The target is a response regulatory domain-containing protein from Nitrososphaerota.

Target sequence: MTTVVIVDDEIALIELFSDLFKLENIDVVGVGYDGNQAVELCSKHNPDYLLLDLSMPEFDGFYALEKLQNSTTKIIVTTGLVEENILNQLDQFPILSIQNKPVNFDEVLKVMTPI

Starting minibinder: MRRIYRRLRRILEQIERILERLSRKNNDEAKRLRRKYARRFFYRYREYVRRAERRRRFRRFYFKR

Predicted structure:
Amino acid sequence: MTTVVIVDDEIALIELFSDLFKLENIDVVGVGYDGNQAVELCSKHNPDYLLLDLSMPEFDGFYALEKLQNSTTKIIVTTGLVEENILNQLDQFPILSIQNKPVNFDEVLKVMTPI
Amino acid sequence: MRRIYRRLRRILEQIERILERLSRKNNDEAKRLRRKYARRFFYRYREYVRRAERRRRFRRFYFKR
């Protein structure tokens, strides 16, 4: 069964994505609200995927990306910020996919489904 | 504040997209989720409209003589 951790500072989005993943029989093994929790949850649960909000304050998604570079967890980044310098910074990390907000959930499922 | 207004708008856009997706599914859980998020959309939409109306009324008040 596919496993996912969701990290986003917006509680309403976490609940929404959790409900959608459960509807698709994807196991939400943890939810978190900042980059430090993303690292902690991934270490604890070793999920197949991490859905990571890049725009979180304080412990932003870049901190989490740095700490998780050597993890086997496949990282899907969500962002409302689509500036060239942000995209260039993301090229340095092993990111499976970058999804613009509002997230197209079907696109997220496509990257989670092996071809 | 302008940031809160944009945040509400983005949440509403996300819920709306998900409601459209859920409307294509024909199972009881999808129907339950559609009702749940339709209600949440209405609550947030009312707040969004209320904030937008306050901003428009403020501008019209000062531009009207």

All structures here are computer models, and every effect on binding is predicted from them rather than measured.

The first step makes the swap L33V in the binder's second helix, and computed binding goes down. Leu33 lies against the target's Asp19 and Leu23, whereas valine, a carbon shorter, reaches only Leu23. The binder's Lys25 also loses touch with Leu23, and its Lys36 loses a salt bridge to the target's Glu15. Leucine's length probably helps seat this region. The starting design remains the template, the best design so far and the one on which each swap is made.

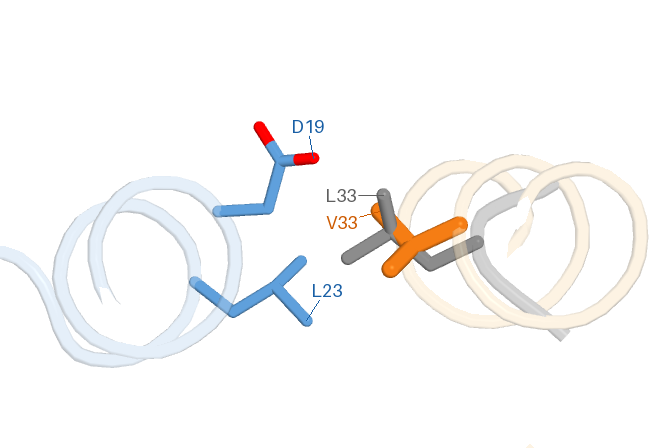
L33V beside the target's Asp19 and Leu23, with the old side chain in gray, the new one in orange and target residues in blue. The close-ups each come from a single predicted structure, whose polar contacts are dashed; the text goes by what most predictions agree on, which may be fewer bonds.

With L22V, in the first helix, computed binding goes down sharply. Leu22 only grazes the target's Leu20 and Leu23, yet the valine variant cannot be placed reliably on the target. Such light contacts do not explain so large a loss. Valine branches close to the backbone and suits helices less well than leucine, so the binder's own shape may suffer.

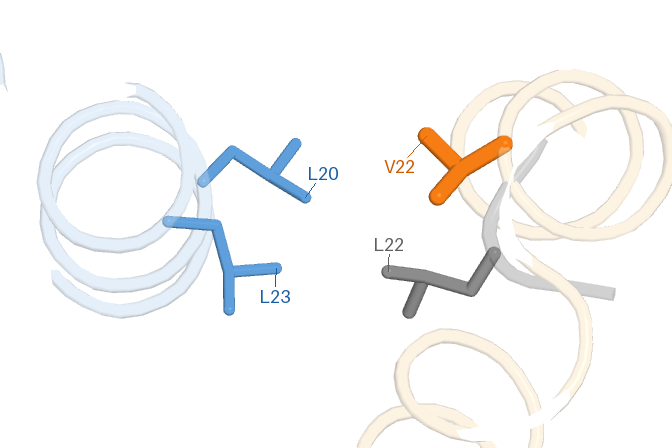
L22V with the target's Leu20 and Leu23.

Y37D, in the second helix, sends computed binding far down. Tyr37 rests against the target's Leu16 and Asp19, with hydrogen bonds to Asp19 and to the backbone of Glu15 and Leu16. The variant has no dependable bound arrangement, so its contacts cannot be read. A likely cause is that aspartate both removes the ring and brings a negative charge toward an already acidic patch.

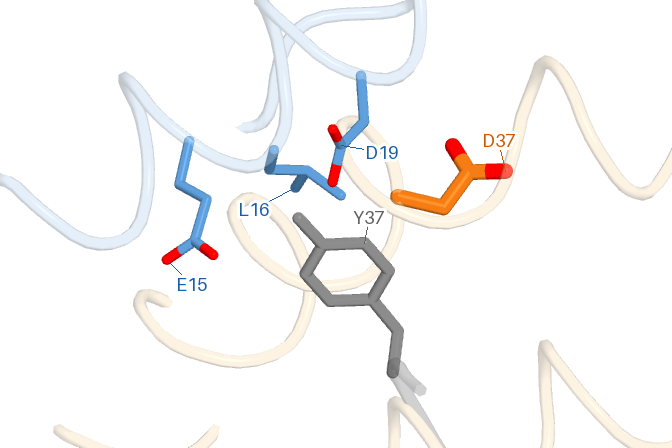
Y37D, with the variant laid onto the template's pose, near the target's Glu15, Leu16 and Asp19.

Next comes R21Y in the first helix, and computed binding goes up by a large margin. Arg21 forms salt bridges with the target's Glu24 and Asp106 and leans on Phe105 and Asp106. Tyrosine still meets Phe105 and Asp106, hydrogen-bonds to Glu24, and adds contact with the target's Leu20 and Leu109. Nearby, the binder's Ala30 comes against the target's Leu23 as Lys25 leaves it. Covering these nonpolar side chains with a ring appears to be worth more than the salt bridges, which must compete with water. R21Y becomes part of the template.

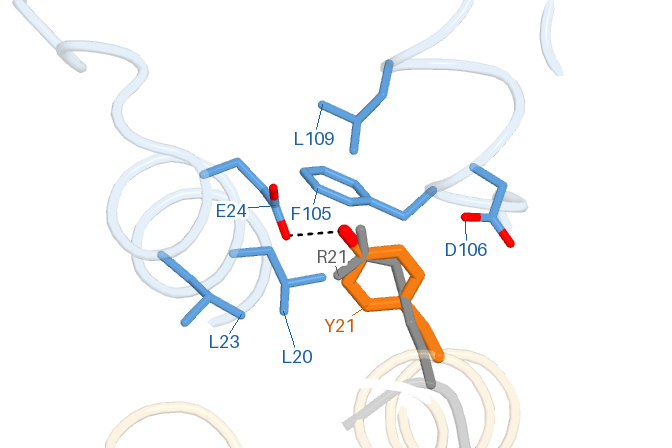
R21Y among the target's Leu20, Leu23, Glu24, Phe105, Asp106 and Leu109.

Y37H takes computed binding down from this new level. Histidine keeps contact with the target's Leu16 and a hydrogen bond to Asp19, but it no longer lies against Asp19 or bonds to the target's backbone. Elsewhere, the binder's Tyr21 parts from Leu109 and its Lys36 from Glu15, although its Arg7 gains a salt bridge to the target's Asp9. The smaller ring seems to do only part of tyrosine's job, and Tyr37 stays.

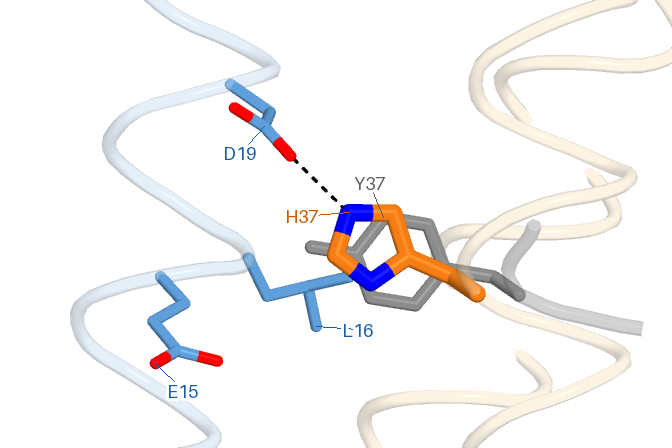
Y37H alongside the target's Glu15, Leu16 and Asp19.

After R17Y, in the first helix, computed binding is essentially unchanged. Arg17 sits against Pro102 in a target loop, and tyrosine touches both Pro102 and Asn104. A wider contact does not necessarily bring a predicted gain, and the template keeps its arginine.

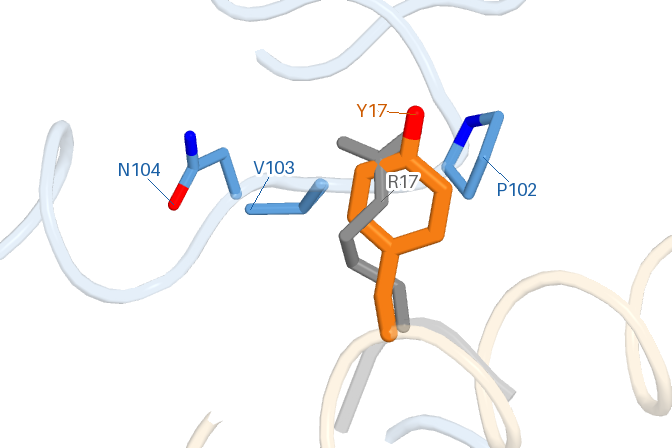
R17Y next to the target's Pro102, Val103 and Asn104.

The swap A30F, in the second helix, drives computed binding down steeply. Both alanine and phenylalanine touch the target's Leu23, so the contacts alone do not account for the drop. The binder's Glu29 and Leu33 also gather around that leucine, and one plausible reading is that the space fits a methyl group much better than a bulky ring.

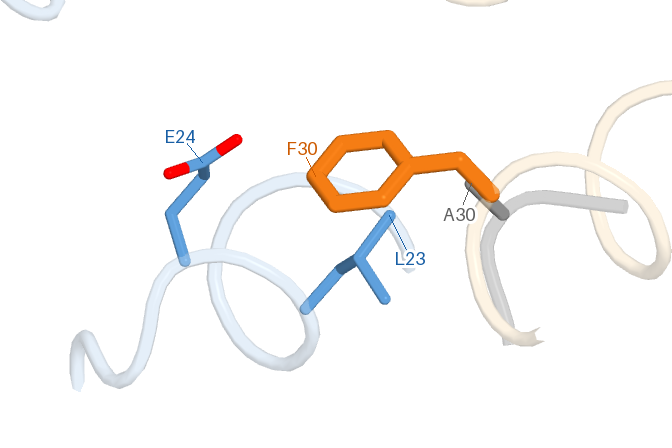
A30F with the target's Leu23 and Glu24.

R17A leaves computed binding about where it was. Alanine gives up arginine's firmer contact with the target's Pro102 and only brushes Pro102 and Val103. Since removing most of the side chain and its charge costs so little, Arg17 probably contributes little to the interface. The swap is not kept.

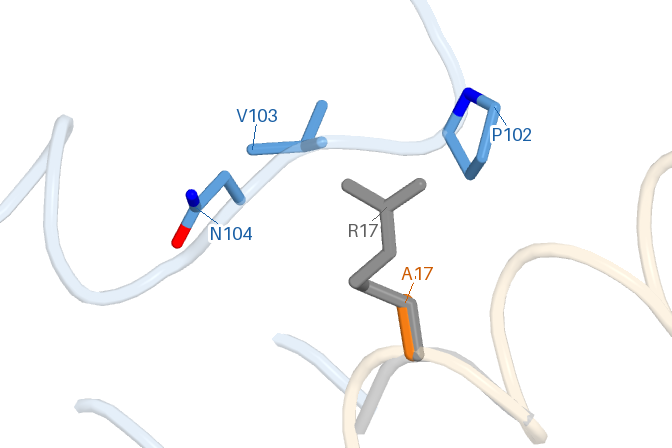
R17A near the target's Pro102, Val103 and Asn104.

When the step is Y21N, computed binding goes down a long way. Asparagine makes a hydrogen bond to the target's Asp106, but tyrosine's contacts with Leu20, Phe105 and Leu109 are gone, as is its bond to Glu24. The binder's Lys25 returns to the target's Leu23 without making up the loss. Together with the arginine comparison, this suggests that position 21 needs a broad nonpolar surface and that polar bonds are a poor substitute.

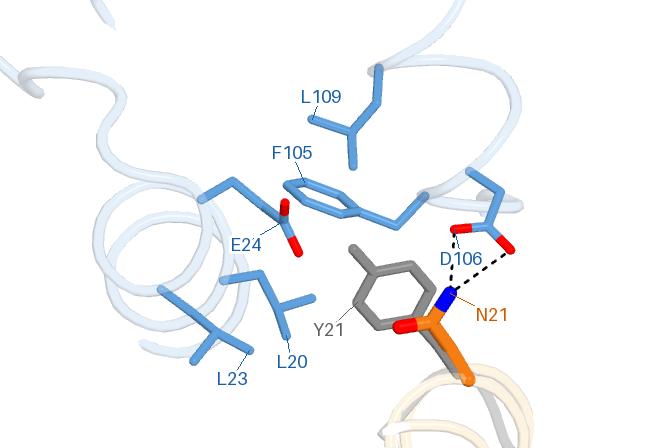
Y21N surrounded by the target's Leu20, Leu23, Glu24, Phe105, Asp106 and Leu109.

R55Y, far along the second helix, makes no real difference to computed binding. Neither arginine nor tyrosine has any lasting contact with the target here, so the ring presumably has no target surface to cover. The template is unchanged.

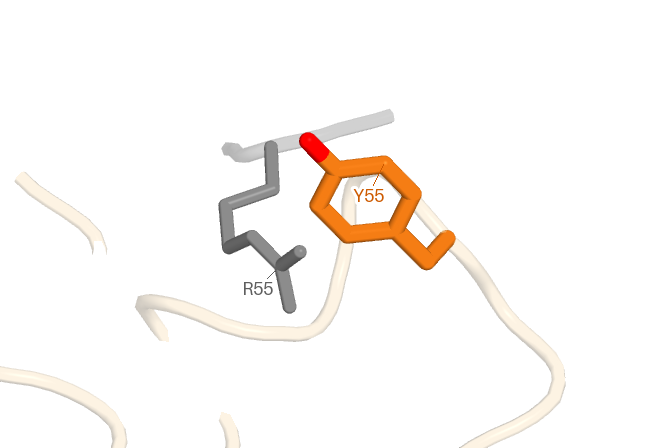
R55Y, with the old binder laid onto the new pose and no target residue close enough to draw.

With Q14L, in the first helix, computed binding goes down heavily. Gln14 nestles among the target's Leu13, Phe17, Pro102 and Val103 and hydrogen-bonds to the backbone of Val103. Leucine cannot make that bond and touches only Leu13 and Leu16, while the binder's Ile11 loses contact with the target's Glu10. A site lined with nonpolar side chains can still hold a backbone group that needs a polar partner, and glutamine appears to supply one.

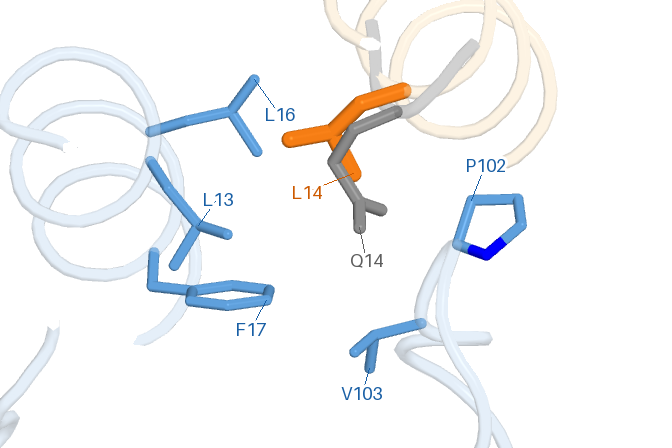
Q14L amid the target's Leu13, Leu16, Phe17, Pro102 and Val103.

At the same position, Q14N also brings computed binding far down. Asparagine preserves the hydrogen bond to the target's Val103 backbone and the contacts with Leu13 and Pro102, but no longer fits against Phe17 or Val103. New contacts from the binder's Arg10 to the target's Lys101, and from its Ile15 to Leu16, do not compensate. The hydrogen bond alone is evidently not enough. Glutamine's extra carbon probably lets it make the bond and fill the site at once.

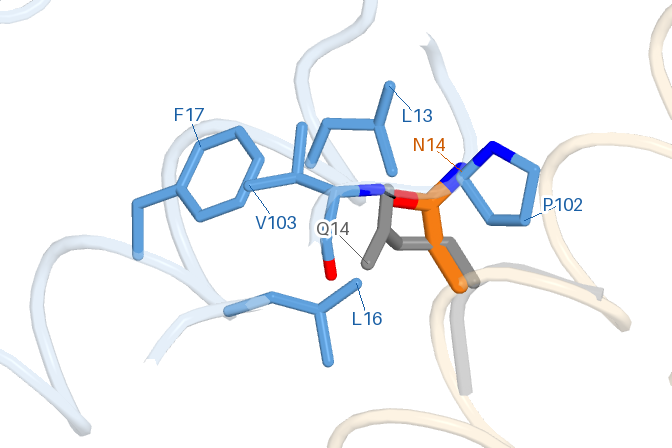
Q14N with the target's Leu13, Leu16, Phe17, Pro102 and Val103.

N27D changes the loop between the binder's helices, and computed binding holds steady. Asparagine and aspartate are similar in shape, and each only skims the target's Leu23. The added charge seems to matter little at this fringe of the interface, and Asn27 stays.

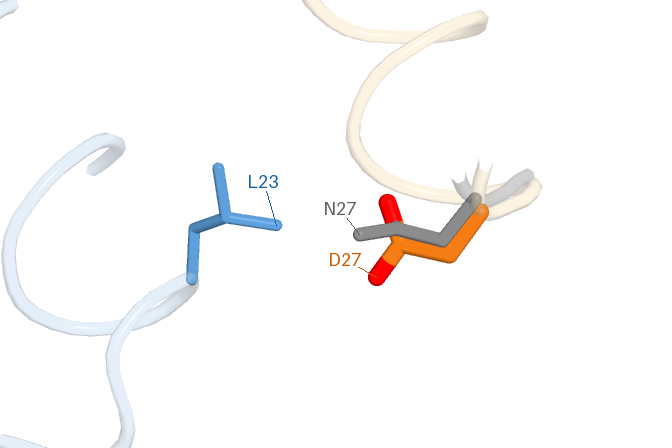
N27D beside the target's Leu23.

Following R24F, at the end of the first helix, computed binding stays roughly level. Arg24 forms a salt bridge with the target's Asp106, while phenylalanine finds no consistent partner. The bridge therefore looks dispensable, as charge pairs on protein surfaces often are. With nothing gained, the template retains Arg24.

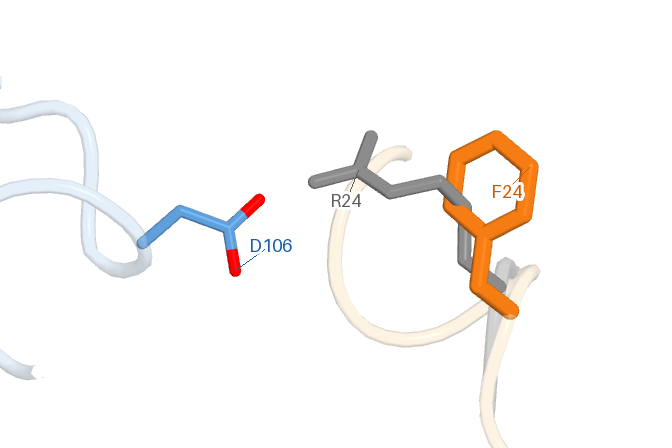
R24F and the target's Asp106.

R17N has no appreciable effect on computed binding. In place of arginine's contact with the target's Pro102, asparagine makes only glancing approaches to the stretch from Pro102 to Phe105. Aromatic, small and polar replacements have now all fared like arginine, which marks position 17 as tolerant. The template does not change.

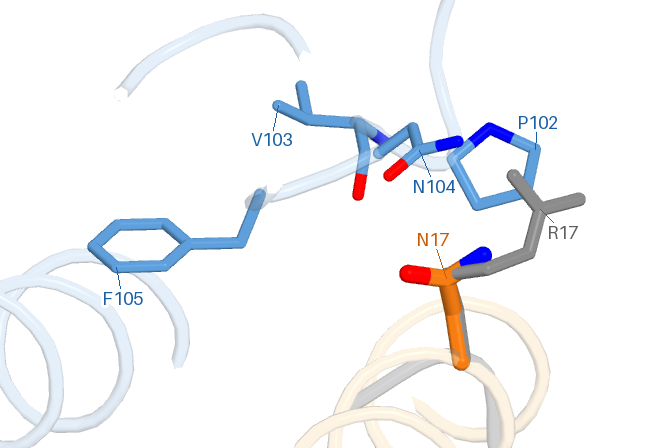
R17N near the target's Pro102, Val103, Asn104 and Phe105.

With R44I, in the second helix, computed binding goes up. Arg44 is only marginally in touch with the target's Ala12, and isoleucine makes no persistent target contact, so the contacts do not explain the gain. Removing a charge from an arginine-rich helix might steady the binder, but that is conjecture. R44I joins R21Y in the template.

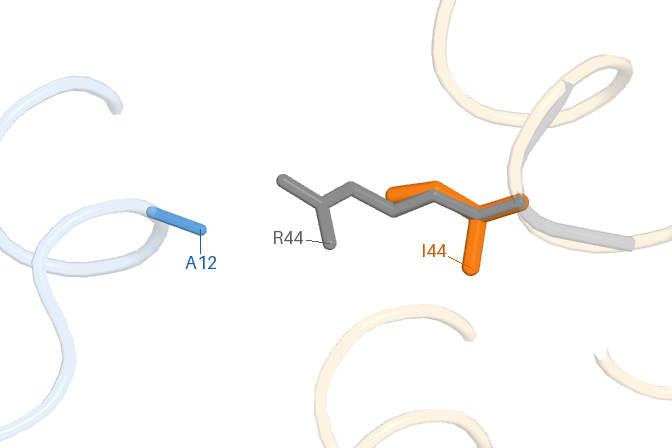
R44I with the target's Ala12.

Y37Q moves computed binding down. In the current template, Tyr37 lies against the target's Leu16 and Asp19 and hydrogen-bonds to Asp19, whereas glutamine keeps only the Leu16 contact. The binder's Lys36 loses its salt bridge to Glu15, although its Arg40 now touches the target's Ala12 and bonds to that residue's backbone. Like aspartate and histidine, glutamine seems unable to match the pairing of a large ring with a hydroxyl at its tip, and the swap is dropped.

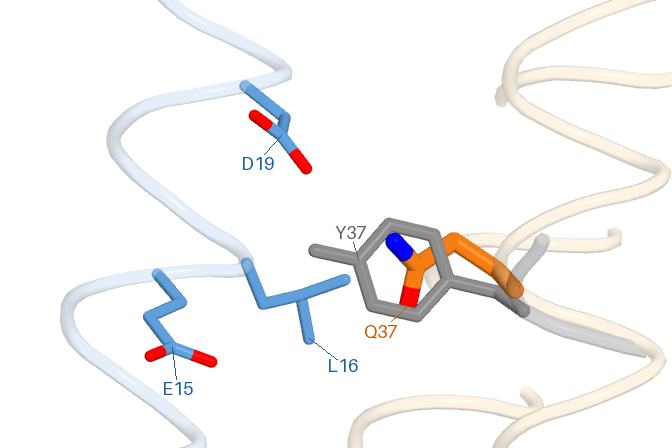
Y37Q beside the target's Glu15, Leu16 and Asp19.

The best design overall carries R21Y and R44I. Its computed binding is far above that of the start, and its interface is predicted with confidence.

Final sequence: MRRIYRRLRRILEQIERILEYLSRKNNDEAKRLRRKYARRFFYIYREYVRRAERRRRFRRFYFKR

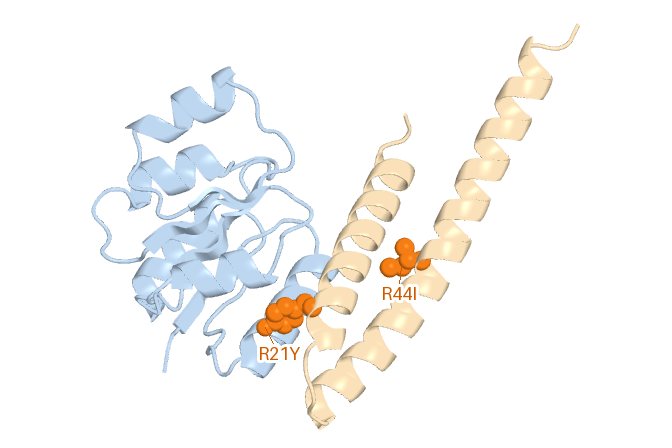
The whole final complex, with the target in pale blue, the binder in pale orange and the side chains changed by R21Y and R44I as orange spheres.

Against this target, the predictions favor side chains that combine close nonpolar contact with a well-placed hydrogen bond, above all at binder positions 14, 21 and 37. Position 14 does best with glutamine, which fits against the target's Leu13, Phe17 and Pro102 while bonding to the Val103 backbone. Position 21 does best with tyrosine, covering the target's Leu20, Phe105 and Leu109 and bonding to Glu24. Position 37 also favors tyrosine, set against the target's Leu16 and Asp19.

Around the target's Leu20 and Leu23, the predictions favor leucine at binder positions 22 and 33 and a small alanine at 30. Isoleucine is preferred to arginine at 44, for no clear structural reason. The binder's Arg7, Lys25, Lys36 and Arg40 pair with acidic target residues in the model, though no swap tests their worth, while positions 17, 24, 27 and 55 tolerate the replacements tried. To preserve computed binding, avoid a shorter or purely nonpolar side chain at 14, a small polar one at 21, valine at 22 or 33, a bulky ring at 30, and smaller substitutes at 37, especially an acidic one facing the target's Glu15 and Asp19.